The target is a type II toxin-antitoxin system VapC family toxin from an unclassified Mesorhizobium.

Target sequence: MFIDTSVVIAVLAGEEDAADWSRRIGQASIRITSPLVVLEAAMRLSSKLVVEPLFAEKAIEDFLA

Starting minibinder sequence: SIAARILKKGQLALLRSLLEAINAGVKISELRKEKIISTIIDGFRLINEPAGTMSSSEAIKFVKDRVEKHNGDIKKTIKDFIEILEAQ

The predicted pose of the binder on its target:
Amino acid sequence: MFIDTSVVIAVLAGEEDAADWSRRIGQASIRITSPLVVLEAAMRLSSKLVVEPLFAEKAIEDFLA
Amino acid sequence: SIAARILKKGQLALLRSLLEAINAGVKISELRKEKIISTIIDGFRLINEPAGTMSSSEAIKFVKDRVEKHNGDIKKTIKDFIEILEAQ
């Protein structure tokens, strides 16, 4: 499963489809993402939740680990 | 459930990062505080939805009652919810 930016935001920010994405992530044997996705998600999460991009990136990296 | 486990991992990662930011001296505006509380409510509701024991209004009340217990202290609220989620 490739994890793109919108999936990361949906799960961490609790958007409408978060439960469905979370189920798919949990069922995947292989999860793939890119540094570009992490950067883009950090900027979007930072804006959405009013948190500094550094701490948004940290949360995303911890979630993906 | 699988979904609840992943949602909990995501919410813990977010709350732990926010706590780290506060401990590093980041100031929390009232707007940011509102966004954090809203995010805690949404995540808590979604995590407990598979159990079938908590409505959206019950989740809102539970979270707001905990915020009131801490006199609106966002740092104490974040710590409280990290502990709640870790105990599940």

All structures, and all judgments of whether a mutation strengthens, weakens or preserves binding, are computed rather than measured.

The first mutant changes L to Y at position 14 and A to M at position 21 of the starting binder, which serves as the template. The predicted binding verdict: greatly worsened. In the template, both residues lie on helix 1, with L14 against target L49 and A21 against target F55. The mutant cannot be placed reliably on the target. Both replacements are larger, so crowding of these hydrophobic contacts is a plausible cause.

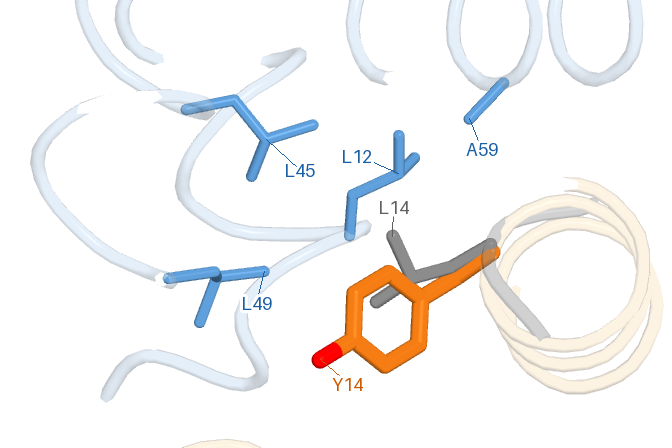
L to Y at position 14, overlaid on the template's pose, with the old side chain gray, the new one orange, and target L12, L45, L49 and A59 blue. Throughout, dashed lines are the polar contacts of just the one model drawn; the text follows the consensus of the predictions, so the two can differ.

The next mutant changes I to V at position 2, R to V at position 5 and L to M at position 7. Set against the template, it is predicted to bind more weakly. Along helix 1, V2 retains target R23 and G26, V5 loses a glancing contact with target G26, and M7 adds target A19 to A18 and S22. Binder R32 also reaches target V51. These modest shifts do not explain the loss.

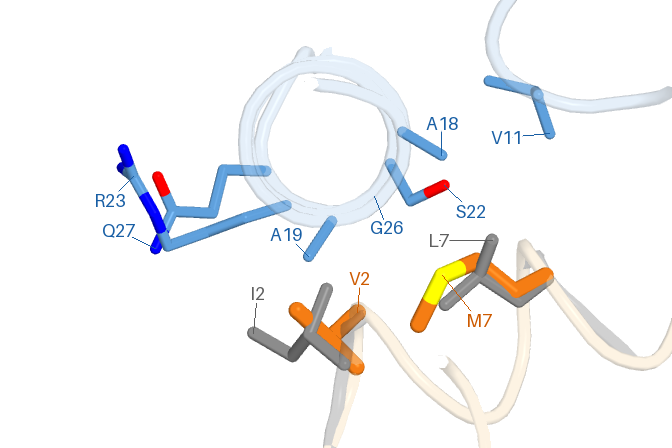
L to M at position 7 and I to V at position 2, with target A18, A19, S22, R23 and G26.

For I to L at position 6, K to R at position 9 and K to R at position 35, the computed result is a large loss of binding. Template I6 nestles among target S22, I25, G26 and F63, K9 hydrogen-bonds to the backbone of target F63 and A65, and K35 on helix 2 lies over target L49 and V50. No dependable pose emerges for the mutant. Each mutation preserves chemical class, which suggests that shape matters at one or more of these sites.

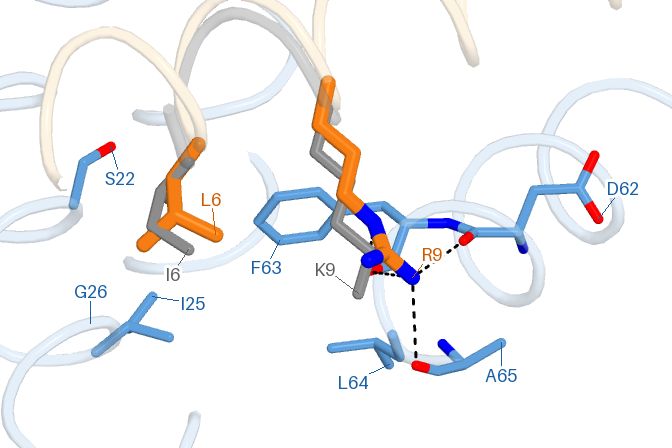
I to L at position 6 and K to R at position 9, with target S22, I25, G26, F63 and A65.

The mutant with R to S at position 32 and K to L at position 35 gains predicted affinity. On helix 2, R32 forms a salt bridge with target E52 and a hydrogen bond to the backbone of target V50. S32 gives up the bridge but bonds to the backbones of both L49 and V50. L35 covers these same two target residues, as lysine does, and may suit their nonpolar side chains better because it brings no charge. Binder S17, L31 and T39 pick up target K58, V50 and A13, respectively, while binder L18 leaves target V51. Neither mutation can be credited alone, and both enter the template.

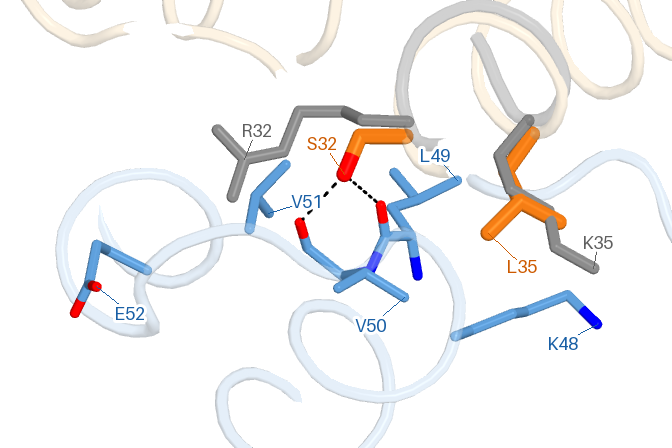
R to S at position 32 and K to L at position 35, with target L49, V50, V51 and E52.

The next change is S to A at position 17 with L to D at position 31, and the modelled verdict is destabilizing for binding. A17, on helix 1, keeps target A59 but loses target K58 and the serine's hydrogen bond to the backbone of target F55. D31, on helix 2, abandons the leucine's contact with target V50. A carboxylate is a poor partner for valine, which may account for the loss.

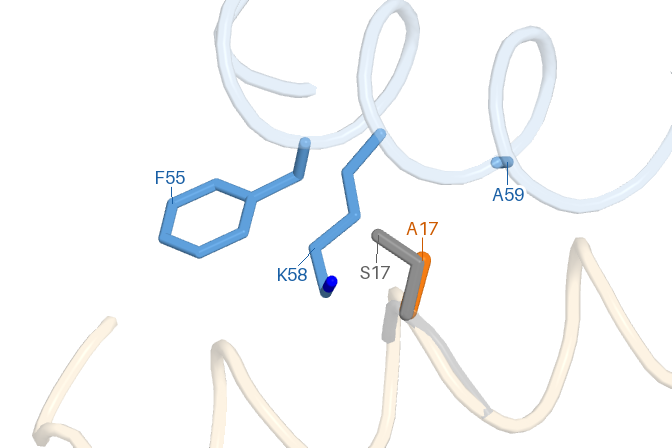
S to A at position 17, with target F55, K58 and A59.

The predicted binding verdict on S to A at position 17 with T to V at position 39: much worsened. Template S17 meets target F55, K58 and A59, while T39 on helix 2 rests on target A13. Each mutation removes a hydroxyl group, but without a trustworthy model of the complex the cost cannot be traced to either.

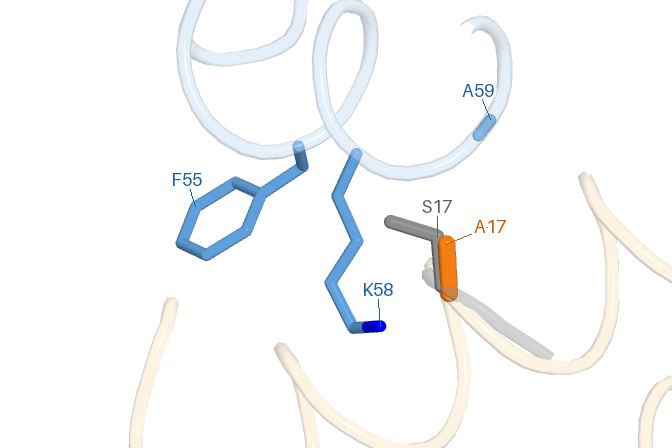
S to A at position 17, overlaid on the template's pose, with target F55, K58 and A59.

Another mutant combines L to M at position 7, K to E at position 9 and V to I at position 26. Compared with the template, it is expected to bind far more weakly. Template L7 touches target A18 and S22, K9 bonds to the backbone of target F63 and A65, and the loop residue V26 leans on target F55. The new contacts are uncertain, although glutamate cannot donate hydrogen bonds as lysine does and may contribute to the decline.

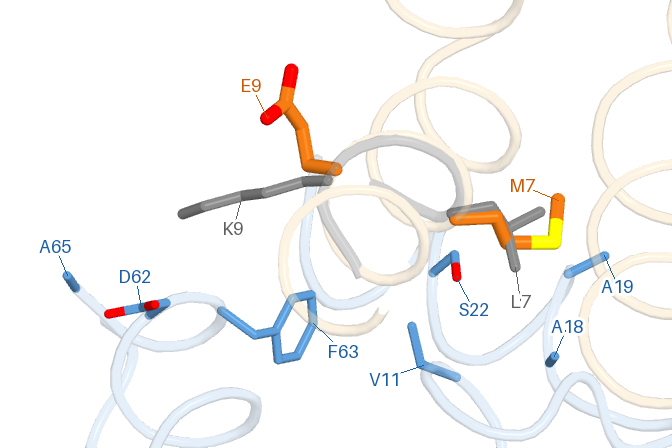
L to M at position 7 and K to E at position 9, overlaid on the template's pose, with target A18, S22, F63 and A65.

When I to T at position 6, K to E at position 9 and L to A at position 35 are examined together, the result is a predicted loss of binding. T6 bonds to the backbone of target S22 but releases G26. E9 trades its backbone hydrogen bonds for a salt bridge with target R31, and A35 keeps target L49 but no longer reaches V50. Among other shifts, binder Q11 bonds to the backbone of target L12. The new polar contacts apparently fail to repay the lost packing and the lysine's bonds.

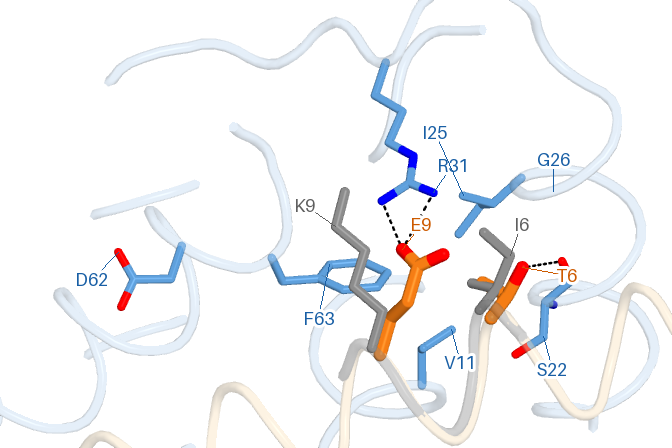
I to T at position 6 and K to E at position 9, with target S22, I25, G26, R31 and F63.

The mutant bearing G to V at position 10, D to Y at position 42 and R to Y at position 45 loses a great deal of predicted affinity. Template G10, on helix 1, just grazes target L12 and F63. On helix 2, D42 lies against target G14, and R45 has no lasting partner. The mutant finds no convincing binding position. Glycine may permit a close approach that valine obstructs, though the tyrosines could also interfere.

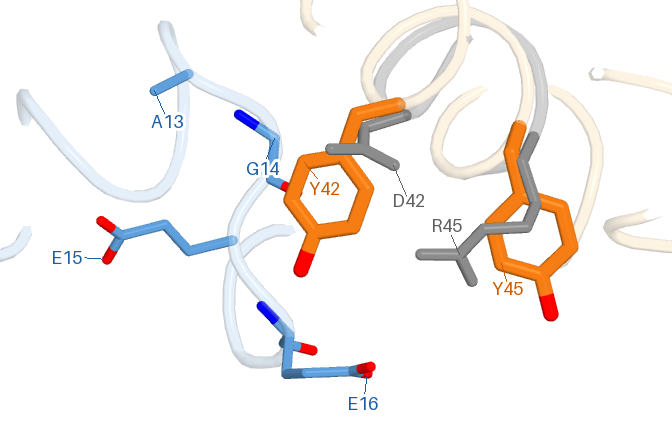
D to Y at position 42 and R to Y at position 45, overlaid on the template's pose, with target A13, G14, E15 and E16.

With G to A at position 10, T to V at position 39 and D to T at position 42, the computed verdict is strongly destabilizing for binding. In the template, G10 lies near target L12 and F63, T39 meets target A13, and D42 meets target G14. The mutant's placement is unresolved. The fit along this stretch of the target may leave little room for an added methyl group or altered polarity.

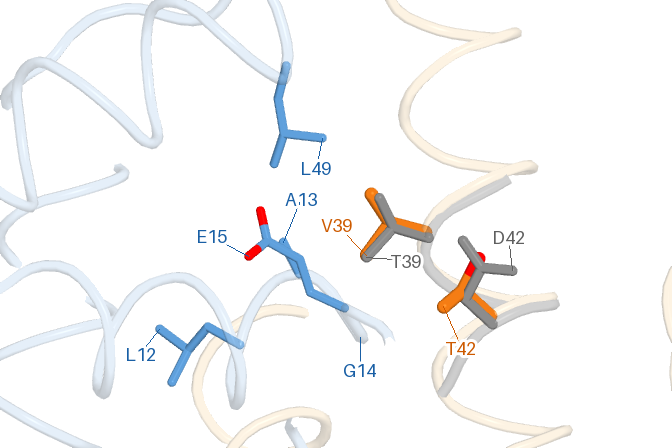
T to V at position 39 and D to T at position 42, overlaid on the template's pose, with target L12, A13, G14 and E15.

For I to V at position 36 with D to I at position 42, the predicted binding verdict: sharply worsened. Template I36, on helix 2, only brushes target L49, while D42 adjoins the target loop at G14. No reliable complex is obtained. A branched hydrophobic residue may suit that loop less well than aspartate, although trimming position 36 could matter too.

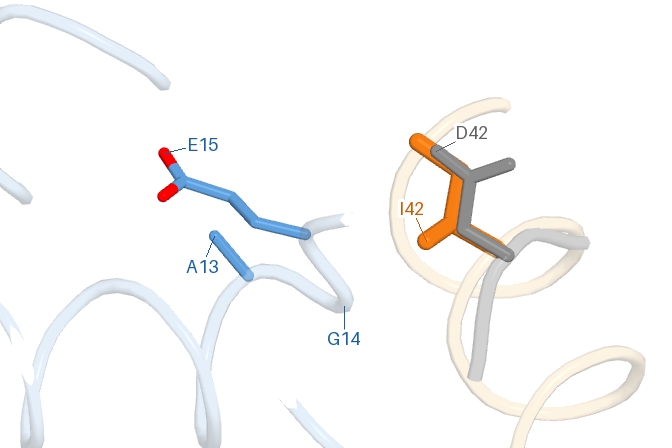
D to I at position 42, overlaid on the template's pose, with target A13, G14 and E15.

Next come L to S at position 7, L to V at position 14 and I to F at position 36. Against the template, this mutant is modelled as a far weaker binder. Template L7 covers target A18 and S22, L14 touches target L49 and A59, and I36 skims target L49. Shortening the leucines plausibly removes packing, and phenylalanine may crowd its neighbours, but the mutant's pose is too uncertain to confirm either idea.

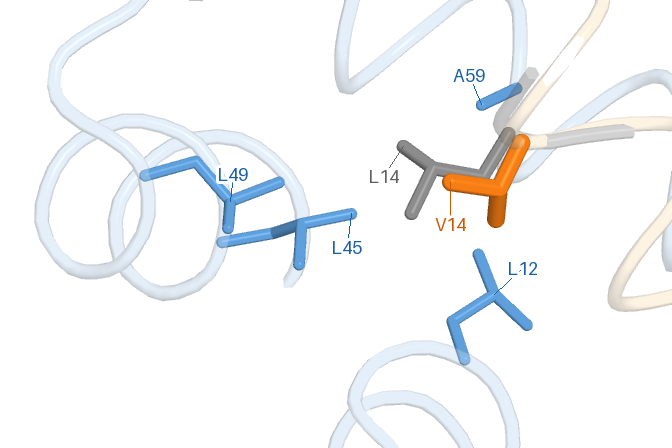
L to V at position 14, overlaid on the template's pose, with target L12, L45, L49 and A59.

Binding is next examined for I to D at position 2 with I to F at position 6, and the prediction is a loss relative to the template. D2 keeps target G26 but loses R23, forming no salt bridge despite their opposite charges. F6 retains the isoleucine's partners and adds target R31. Binder A3 and L7 gain target A19, while binder S17 loses target K58. The added contacts seemingly do not replace the fit of the isoleucines.

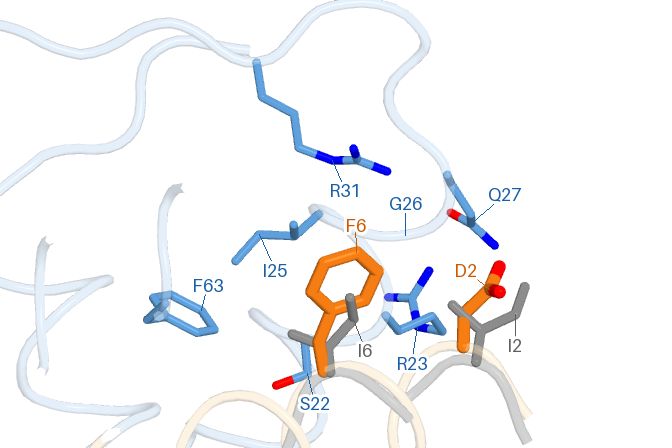
I to F at position 6 and I to D at position 2, with target S22, R23, I25, G26, R31 and F63.

The mutant with S to A at position 17, I to K at position 41 and P to A at position 50 is predicted to gain affinity. A17 loses the hydrogen bond to target F55 but stays against target K58 and A59. Binder L7 adds target A19, and S32 settles against target V50. Neither K41 nor A50 holds a target contact, so any benefit from them is probably indirect, perhaps through alanine suiting helix 2 better than proline. All three mutations enter the template. The serine's hydrogen bond appears dispensable, which casts suspicion on D31 and V39 in the earlier A17 mutants.

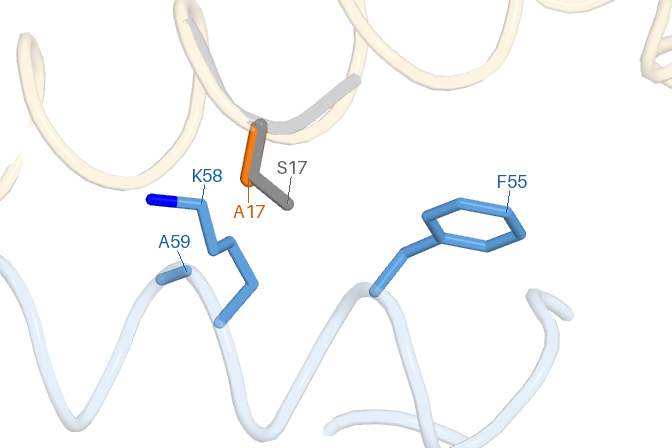
S to A at position 17, with target F55, K58 and A59.

The change of G to F at position 10 with L to V at position 35 is computed to be severely destabilizing for binding. Template G10 sits close to target L12 and F63, and L35 spans target L49 and V50. The mutant has no well-defined bound arrangement. An aromatic ring may not fit where glycine does, and valine has less reach than leucine.

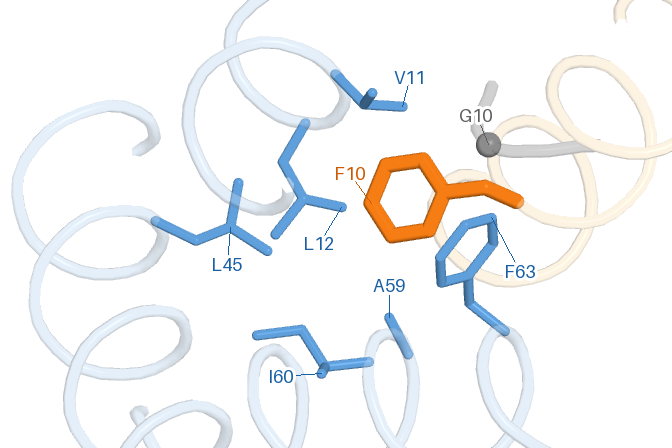
G to F at position 10, with target V11, L12, L45, A59, I60 and F63.

The predicted binding verdict on G to F at position 10 with L to F at position 31: greatly worsened. Template G10 faces target L12 and F63, and L31 rests on target V50, but the mutant cannot be positioned with any certainty. Every mutant replacing G10 shares this fate, which points to a lack of space there, although none changes it alone.

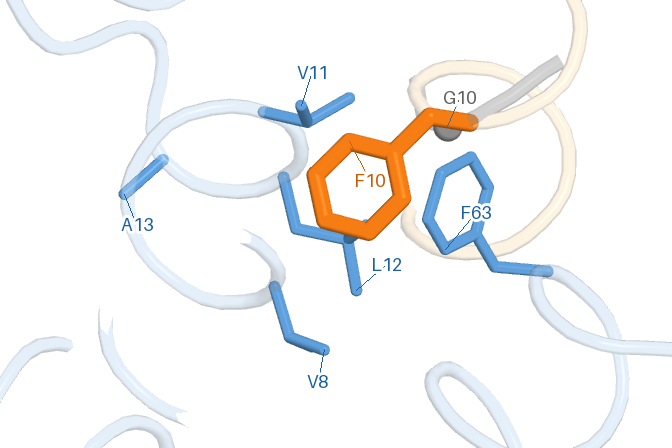
G to F at position 10, overlaid on the template's pose, with target V8, V11, L12, A13 and F63.

The best design overall carries S to A at position 17, R to S at position 32, K to L at position 35, I to K at position 41 and P to A at position 50. It is predicted to bind far better than the starting binder, and its interface is modelled with confidence.

Final sequence: SIAARILKKGQLALLRALLEAINAGVKISELSKELIISTIKDGFRLINEAAGTMSSSEAIKFVKDRVEKHNGDIKKTIKDFIEILEAQ

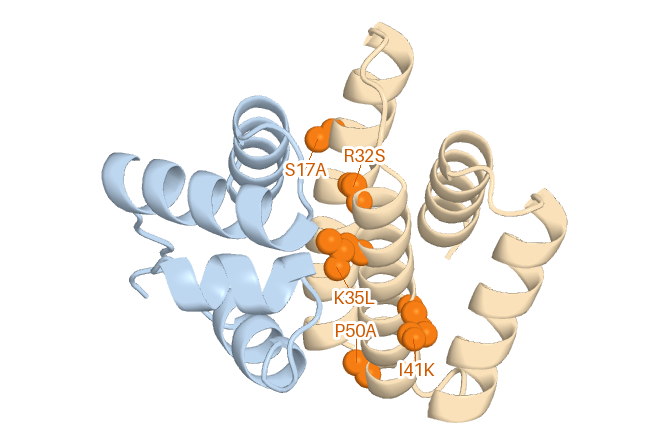
The whole final complex, with the target pale blue, the binder pale orange and the side chains that differ from the start as orange spheres.

Against this target, the predictions favor close, largely nonpolar packing by two helices, supported by hydrogen bonds to the target's backbone. On binder helix 1, they favor aliphatic I2, I6 and L7 along the target helix from A18 to G26, a lysine donor at position 9 for target F63 and A65, and glycine at position 10. Binder L14 covers target L49, while small alanines at positions 13, 17 and 21, with loop residue V26, follow the target helix from F55 to F63. On helix 2, the preference is for leucines at positions 31 and 35 and a backbone-bonding serine at position 32 around target L49 and V50, with T39, D42 and L46 retained beside target A13 and G14.

The predictions disfavor a side chain at position 10, acidic residues at positions 2, 9 and 31, shorter residues at position 35, and the replacements tried for binder I6, L14, I36, T39 and D42. Because the mutations always come in groups, each of these preferences is an inference. Together they suggest that a snug fit is worth more on this surface than extra bulk or an extra salt bridge.